Minibinder mutants against a SiaC family protein

The binder covers a mostly helical surface of the target, a SiaC family regulatory phosphoprotein domain-containing protein from Bacteroidota. This surface mixes hydrophobic and charged side chains and takes in a few loop residues. The binder is an 80-residue helical miniprotein that presents mainly its second helix. All structures and binding outcomes here are computed, not measured.

Target sequence: MLYYKESTKETPIVSLNPDKGVFLIDGNCESESPDEFFTEITNWINNYSRNPQETTTLTINLGGINISSSKYLLNIIYQLEDLHKENFKVRIRWVYKNGEDGNYELGKDYNEMVSIPFEFIETVENFVSNI

Starting binder sequence: HLTPVEKAKMYFAELYEAYSAFKAKVDSGEITDKEFEKMKGKAFYYILQLFGVIEKNGLDQFNGELAELDAKLTAVHDNY

Predicted structure:
């Protein structure tokens, strides 16, 4: 079943489409108590992983992110790596703005921790979720 | 190459060094915003690497020490 959450000041838009295998995380990950928010997402992905699409694409377009949320995001990426190791096609599209060196470097850090191919996409301001 | 435990210990050593440098620079009162983000990013990197090694290898014995360093880094951040 499709999973969708609107953004808040401290949490991103999350759109998880099981029929297309197209996932989006877009916005700020700055909640001081991110556990419940991310646990819903990881539980949904765990269920999706029982019968995944042949190709799963996760697009990540972060605003600000705190260290607690970054650990949960790593766990999401590890769930997708498990699919990749089961010979399903998995891709991550890491969106960053020119001049936001910290965001780009975080994407590089995640990329070196997993075998999933990353596509790094530079964008201008106001990236919209019409992807 | 390194075992998971040896890798975790290596990342703890790097994190402690990064934390100490970051704290000293913030405490000096002369850190710029750009310098702050760079030093925060270095410490952030080692926390993330440690968390990954711990989770991937079930090294629950290290969770307490990681949590203590995370709290120390949060204190440095809040002091800026």
């Amino acid at each position: 079943m499709l999973y969708y959450k609107e953004s808040t000041k401290e949490t991103p838009i999350v759109s998880l489409n099981p029929d297309k295998g197209v996932f989006l995380i877009d916005g700020n990950c700055e909640s001081e108590s991110p556990d419940e928010f991310f646990t819903e997402i990881t539980n949904w992905i765990n269920n999706y992983s029982r019968n995944p699409q042949e190709t799963t694409t996760l697009t990540i377009n972060l605003g600000g992110i705190n260290i607690s949320s970054s650990k949960y995001l790593l766990n999401i990426i590890y769930q997708l790596e498990d699919l990749h190791k089961e010979n399903f096609k998995v891709r991550i599209r890491w969106v960053y703005k020119n001049g936001e060196d910290g965001n780009y470097e975080l994407g590089k850090d995640y990329n070196e921790m997993v075998s999933i191919p990353f596509e790094f996409i530079e964008t201008v301001e106001n990236f919209v979720s019409n992807i | 190459h390194l075992t998971p435990v040896e890798k975790a210990k290596m990342y703890f050593a790097e994190l402690y060094e990064a934390y100490s440098a970051f704290k000293a620079k913030v405490d000096s009162g002369e850190i710029t915003d750009k310098e702050f983000e760079k030093m925060k990013g270095k410490a952030f990197y080692y926390i993330l690497q440690l968390f990954g090694v711990i989770e991937k290898n079930g090294l629950d014995q290290f969770n307490g020490e990681l949590a203590e360093l995370d709290a120390k880094l949060t204190a440095v951040h809040d002091n800026y």

Each mutant is made from the current lead, which at first is the starting binder.

Mutant 1. With glycine 52 to asparagine, the binder's predicted grip on the target loosens. Gly52, in helix 2, only grazes the target's Leu74, Tyr78 and Met113, and with asparagine there the binder cannot be placed reliably. A larger, polar side chain may be hard to fit against this hydrophobic patch with its present neighbours. The starting binder stays the lead.

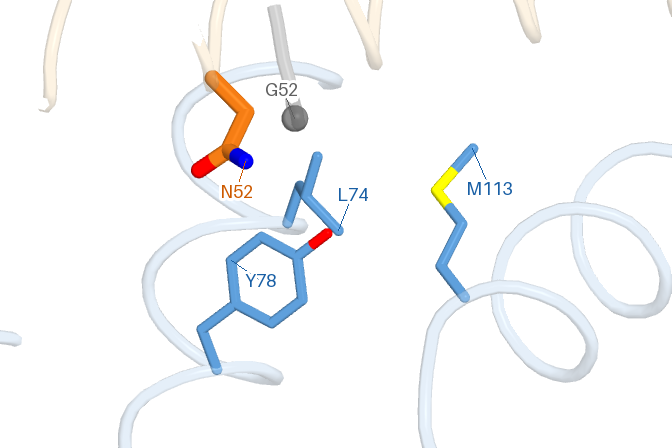
Glycine 52 to asparagine, with the old residue in gray, the new one in orange and the target's Leu74, Tyr78 and Met113 in blue. In every panel, a dashed line is a polar contact in that particular model; a bond that most other predictions lack is treated as absent in the text.

Mutant 2. Carrying leucine 48 to tyrosine, glutamine 49 to valine, phenylalanine 51 to tyrosine and aspartate 70 to asparagine, the binder is expected to attach less firmly. In the lead, Leu48 rests against the target's Ser70, Leu74, Tyr110 and Met113, Gln49 against Met113, and Phe51 against Lys71, Leu74 and Asn75. From helix 3, Asp70 forms a salt bridge with the target's Lys71. The mutant yields no dependable complex and is dropped. Burying new hydroxyl groups could be costly, but no single change can be blamed.

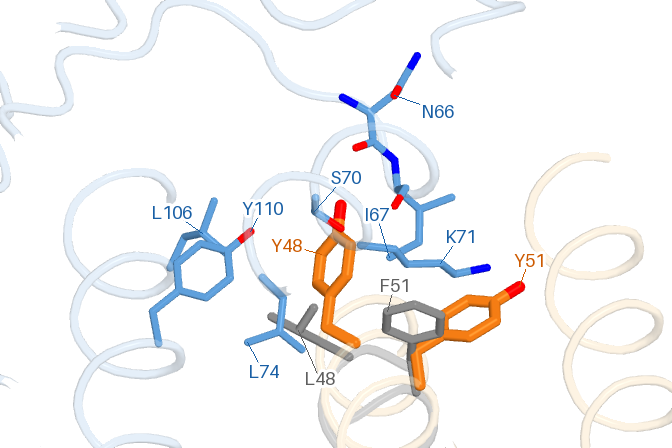
Leucine 48 to tyrosine and phenylalanine 51 to tyrosine, overlaid on the lead's pose near target Ser70, Lys71, Leu74 and Tyr110.

Mutant 3. For leucine 48 to histidine, predicted affinity relative to the current lead falls. Leu48 sits in a largely hydrophobic hollow lined by the target's Leu74, Tyr110 and Met113. The mutant's position is uncertain, but a polar imidazole ring is probably a poor substitute for a branched hydrocarbon here. Leucine stays.

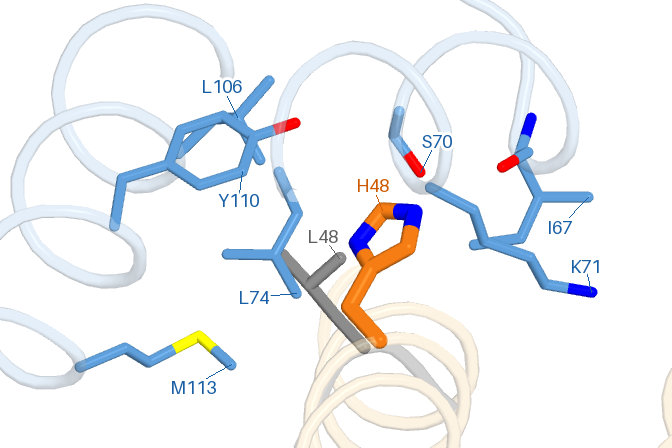
Leucine 48 to histidine, overlaid on the lead's pose among target Ser70, Leu74, Tyr110 and Met113.

Mutant 4. The change is phenylalanine 51 to asparagine; the binder is now predicted to bind less readily. The helix 2 ring covers the target's Lys71, Leu74 and Asn75, and without it no clear docking emerges. A short amide likely cannot replace that much nonpolar surface, and phenylalanine is retained.

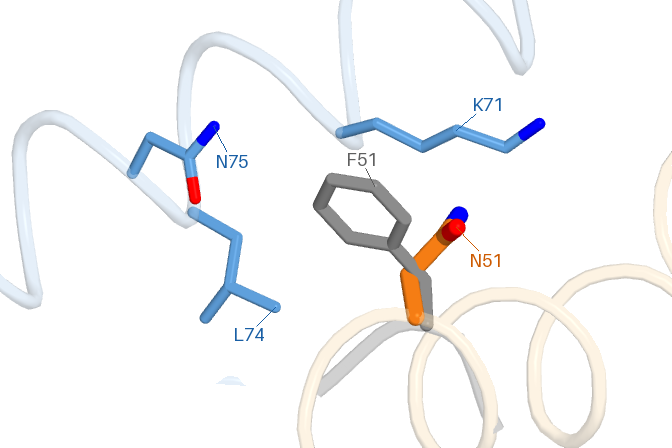
Phenylalanine 51 to asparagine, overlaid on the lead's pose beside target Lys71, Leu74 and Asn75.

Mutant 5. As a result of lysine 56 to arginine, computed affinity increases. Lys56, in helix 2, pairs with the target's Glu81. Arginine pairs with Asp82 instead and also lies against Tyr78, while remaining near the like charge of Lys85. Its flat guanidinium group suits an aromatic neighbour, which may outweigh the contact lost between binder Phe44 and target Ser70. This mutant becomes the current lead.

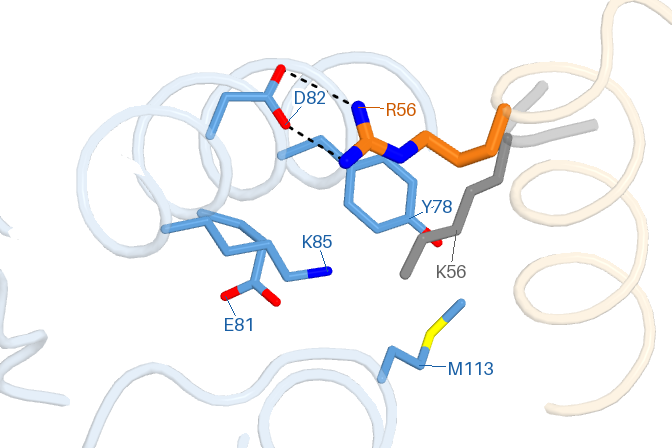
Lysine 56 to arginine, with target Tyr78, Glu81, Asp82 and Lys85.

Mutant 6. Flag on glycine 52 to asparagine, now alongside Arg56: a large predicted affinity loss. Glycine's light contact with the target's Leu74, Tyr78 and Met113 again gives way to an unresolved complex. Arg56 alone apparently does not help asparagine fit, and the lead is unchanged.

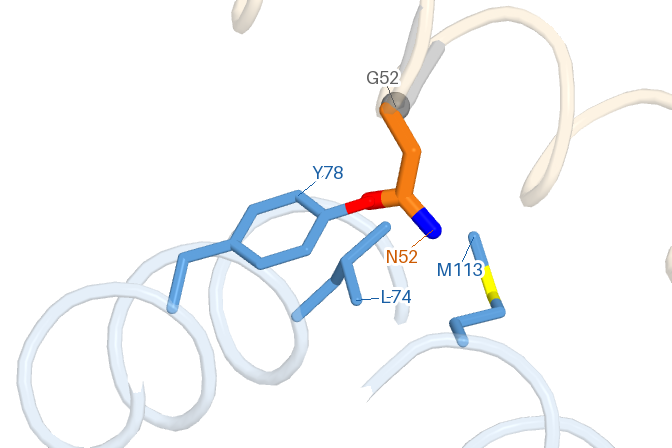
Glycine 52 to asparagine, overlaid on the Arg56 lead's pose near target Leu74, Tyr78 and Met113.

Mutant 7. With aspartate 70 to alanine, the modelled grip tightens greatly. This helix 3 position trades its salt bridge to the target's Lys71 for nonpolar contact with Ile67. Binder Phe51 also reaches Ile67, and binder Phe44 meets the target's Ser70 and Leu106, although Gln49 and Phe51 let go of target Met113 and Asn75, respectively. An exposed salt bridge often contributes little, and a small hydrophobic residue may let the binder settle around Ile67. Ala70 is carried forward.

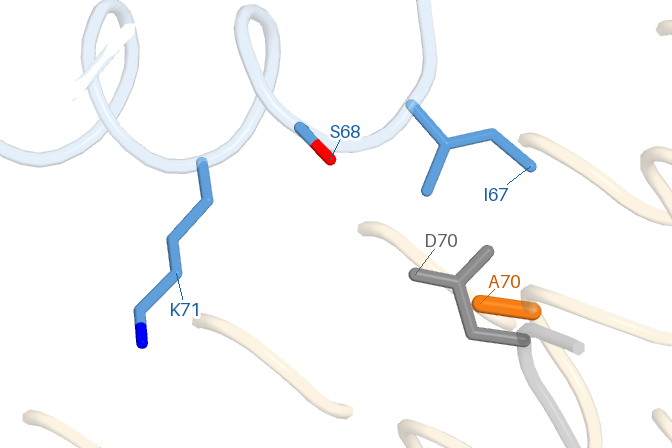
Aspartate 70 to alanine, with target Ile67, Ser68 and Lys71.

Mutant 8. Carrying tyrosine 45 to arginine, the binder is expected to attach far less firmly. Tyr45, in helix 2, lies against the target's Asp109 and Glu112 and hydrogen bonds to the latter. Arginine keeps only the Asp109 contact, without a salt bridge, and binder Gln49 loses its own hydrogen bond to Glu112. In this setting the positive charge seems to earn nothing to replace those bonds. The lead keeps tyrosine.

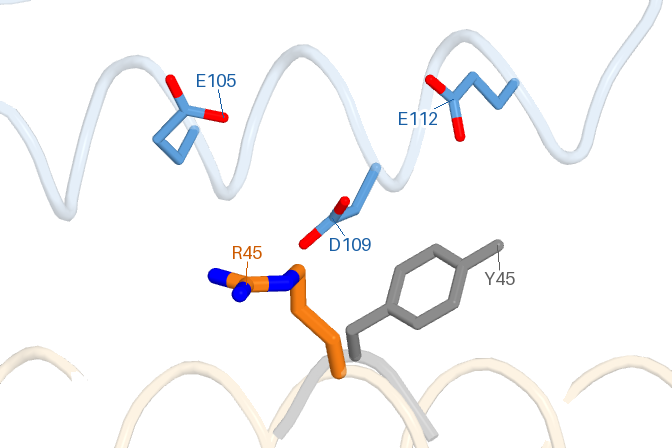
Tyrosine 45 to arginine, with target Glu105, Asp109 and Glu112.

Mutant 9. For glycine 52 to asparagine, this time with Ala70 also present, predicted affinity falls steeply relative to the current lead. Glycine still skims the target's Leu74, Tyr78 and Met113, and the mutant again has no trustworthy placement. The helix 3 change does not appear to ease the fit, so this mutant is set aside.

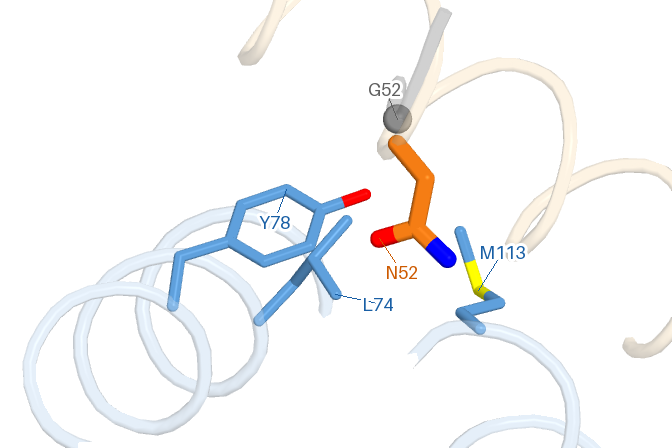
Glycine 52 to asparagine, overlaid on the Ala70 lead's pose near target Leu74, Tyr78 and Met113.

Mutant 10. The changes are phenylalanine 44 to histidine, tyrosine 45 to arginine, glutamine 49 to arginine and glycine 52 to asparagine; the binder is now predicted to bind more readily. Where Phe44 meets the target's Ile67, Ser70 and Leu106, histidine meets Ile65, Asn66 and Ile67 and hydrogen bonds to Ser70. Positions 45 and 49 exchange hydrogen bonds to the target's Glu112 for salt bridges, Arg45 with Glu105 and Asp109, and Arg49 with Asp109. Asn52 hydrogen bonds to the target's Tyr78 and, like Arg49, touches Met113. Binder Arg56 switches from target Asp82 to Glu81 and bonds to the Met113 backbone. Arg45 and Asn52 each fare badly alone, so the changes probably cooperate, perhaps by reseating helix 2. None can take sole credit, and all four pass into the new lead.

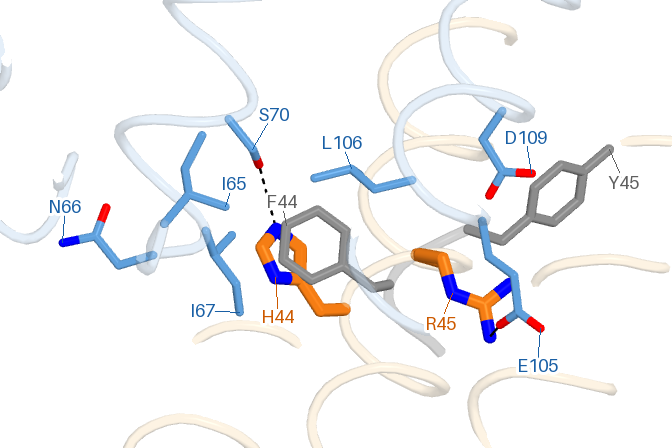
Phenylalanine 44 to histidine and tyrosine 45 to arginine, with target Ile65, Asn66, Ile67, Ser70, Glu105 and Asp109.

Mutant 11. As a result of phenylalanine 51 to aspartate, computed affinity decreases sharply. Aspartate gains a salt bridge with the target's Lys71 but gives up the ring's contact with Leu74. Binder His44 also loses its hold on the target's Ile65, Asn66 and Ser70. The charge pair seems poor payment for the missing hydrophobic bulk, and Phe51 stays.

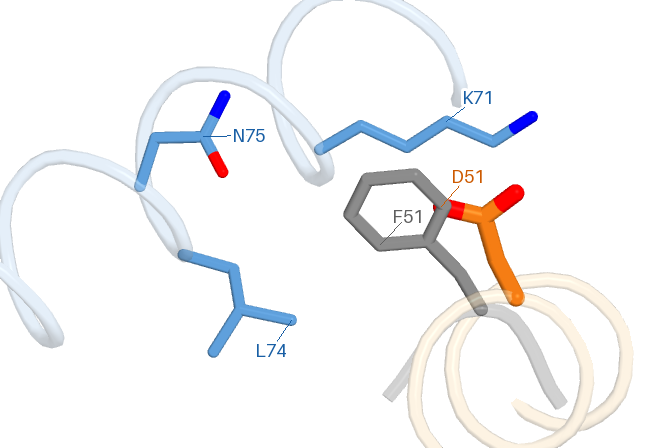
Phenylalanine 51 to aspartate, with target Lys71, Leu74 and Asn75.

Mutant 12. Flag on arginine 56 to glutamate: a large predicted affinity loss. Arginine engages the target's Tyr78, Glu81 and Met113 backbone, whereas glutamate merely brushes Tyr78. A carboxylate cannot donate the backbone hydrogen bond and may be repelled by Glu81, and it forms no compensating pair with the target's Lys85. Arg56 is retained.

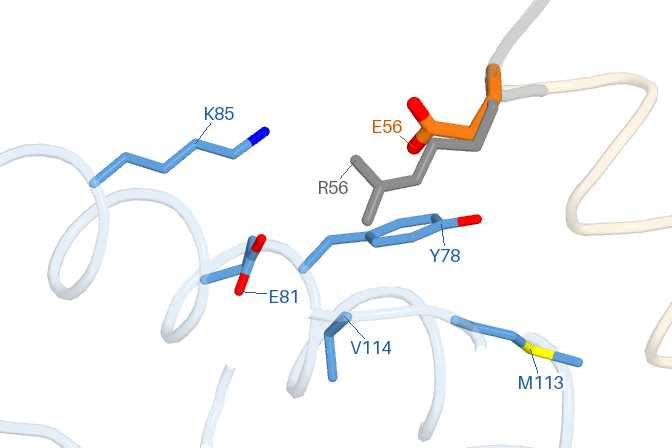
Arginine 56 to glutamate, with target Tyr78, Glu81, Lys85 and Met113.

Mutant 13. With histidine 44 to lysine, leucine 48 to tryptophan, arginine 49 to histidine and asparagine 52 to phenylalanine, the modelled grip loosens greatly. These changes replace the leucine in the hydrophobic hollow and the polar partners of the target's Ser70, Asp109 and Tyr78. No convincing complex forms. Large rings at 48 and 52 may crowd the interface, though their effects cannot be separated from the rest. The lead stands.

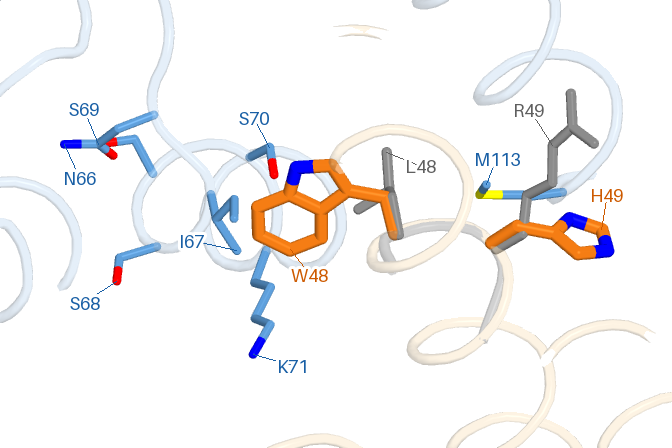
Leucine 48 to tryptophan and arginine 49 to histidine, overlaid on the lead's pose near target Ile67, Ser70, Lys71 and Met113.

Mutant 14. Carrying leucine 15 to phenylalanine, alanine 24 to glutamate, valine 26 to alanine and histidine 44 to methionine, the binder is expected to attach about as firmly as before. The first three lie in helix 1 and make no consistent target contact in either form. Met44 stays against the target's Asn66 and Ile67 but lacks the Ile65 contact and the Ser70 hydrogen bond, suggesting that these are dispensable. None of the changes is kept.

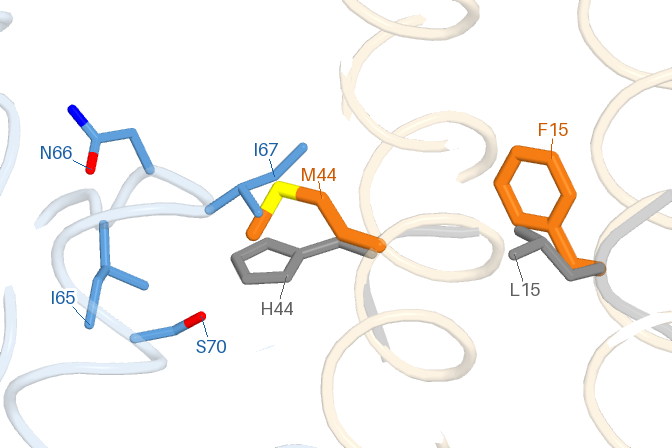
Histidine 44 to methionine and leucine 15 to phenylalanine, with target Ile65, Asn66, Ile67 and Ser70.

Mutant 15. For glutamate 55 to glutamine, predicted affinity stays roughly level with the current lead. Glu55, in helix 2, makes only glancing contact with the target's Tyr78, while glutamine rests against that ring and hydrogen bonds to Asn75. The contacts do not explain why this brings no gain. Glutamate stays.

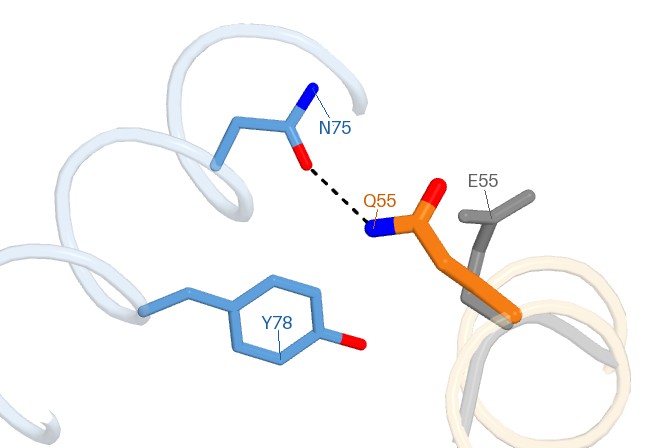
Glutamate 55 to glutamine, with target Asn75 and Tyr78.

Mutant 16. The change is lysine 40 to tyrosine; the binder is now predicted to bind more readily. Lys40, in helix 2, has no lasting target contact, and tyrosine just reaches the target's Asn66 and Ile67. Elsewhere, binder Phe51 shifts from target Leu74 to Ile67, binder Ala70 closes on Ile67, and binder Glu55 settles against target Tyr78. Because the new ring touches so little, the benefit may be indirect. This mutant becomes the current lead.

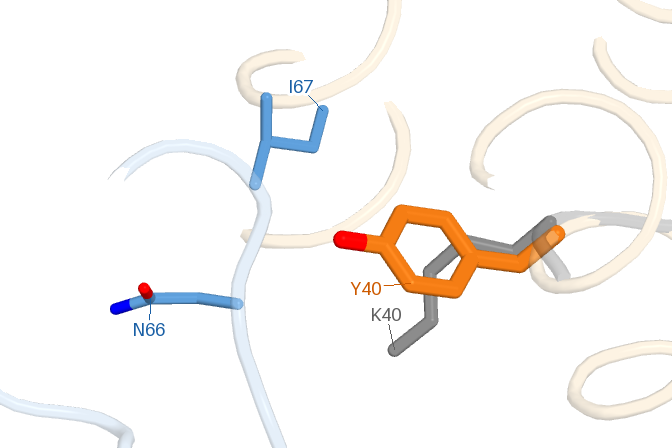
Lysine 40 to tyrosine, with target Asn66 and Ile67.

Mutant 17. After histidine 44 to lysine, computed affinity more or less holds. Lysine gives up the target's Asn66 and Ser70, but hydrogen bonds to the Ile65 backbone and lies along Ile67. As with methionine, keeping Ile67 covered may be enough. The lead keeps His44.

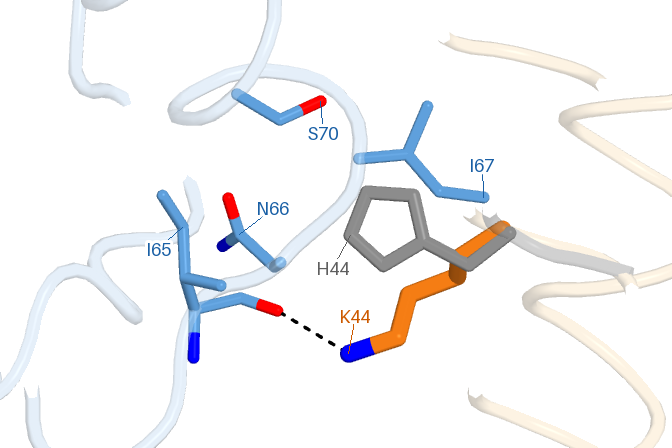
Histidine 44 to lysine, with target Ile65, Asn66, Ile67 and Ser70.

Mutant 18. Flag on phenylalanine 51 to glutamate: a large predicted affinity loss. The lead's ring sits against the target's Ile67 and Lys71, while the mutant finds no well-defined position. As with asparagine and aspartate, the likely cost is lost nonpolar contact, and the change is dropped.

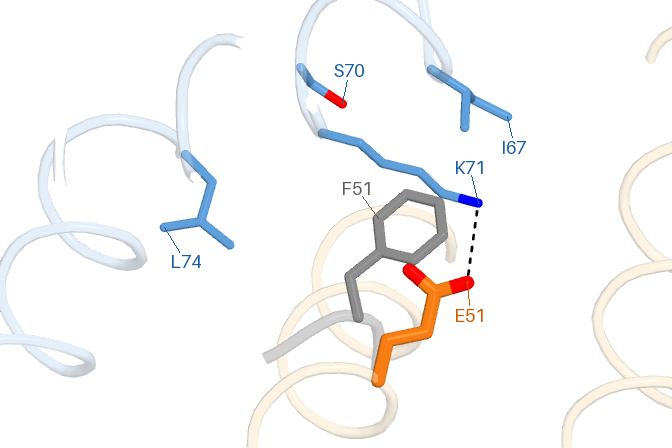
Phenylalanine 51 to glutamate, overlaid on the lead's pose near target Ile67, Ser70, Lys71 and Leu74.

The best design overall is mutant 16, which has a confidently modelled interface and is predicted to bind far better than the start. It differs from the start in carrying Tyr40, His44, Arg45, Arg49, Asn52, Arg56 and Ala70.

Final binder sequence: HLTPVEKAKMYFAELYEAYSAFKAKVDSGEITDKEFEKMYGKAHRYILRLFNVIERNGLDQFNGELAELAAKLTAVHDNY

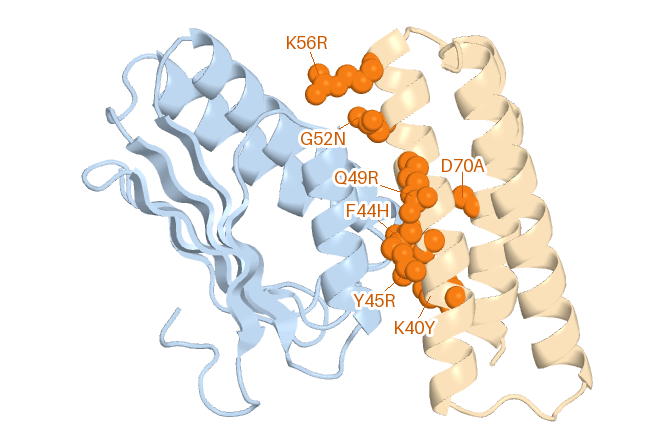
The whole final complex, with the target in pale blue, the binder in pale orange and the side chains that differ from the start as orange spheres.

Against this target, the predictions favor a helix with a hydrophobic centre and polar contacts around it. Binder Leu48 fills the hollow formed by the target's Leu74, Tyr110 and Met113, while binder Ile47, Phe51, Ala70 and Leu73 gather around the target's Ile67. At binder position 70, small and nonpolar is strongly preferred to acidic. Nearby, tyrosine is favored over lysine at 40, and position 44 appears tolerant, accepting histidine, lysine or methionine against Ile67.

Among the polar contacts, the predictions favor arginine at 56, facing the target's Tyr78 and Glu81. They also favor arginines at 45 and 49, facing the target's Glu105 and Asp109, together with His44 and an Asn52 that bonds to target Tyr78. That set is best kept whole, since neither Arg45 nor Asn52 helps when introduced singly. The other changes to avoid are polar or acidic residues at 51, an acid at 56, and histidine or, less certainly, larger rings at 48.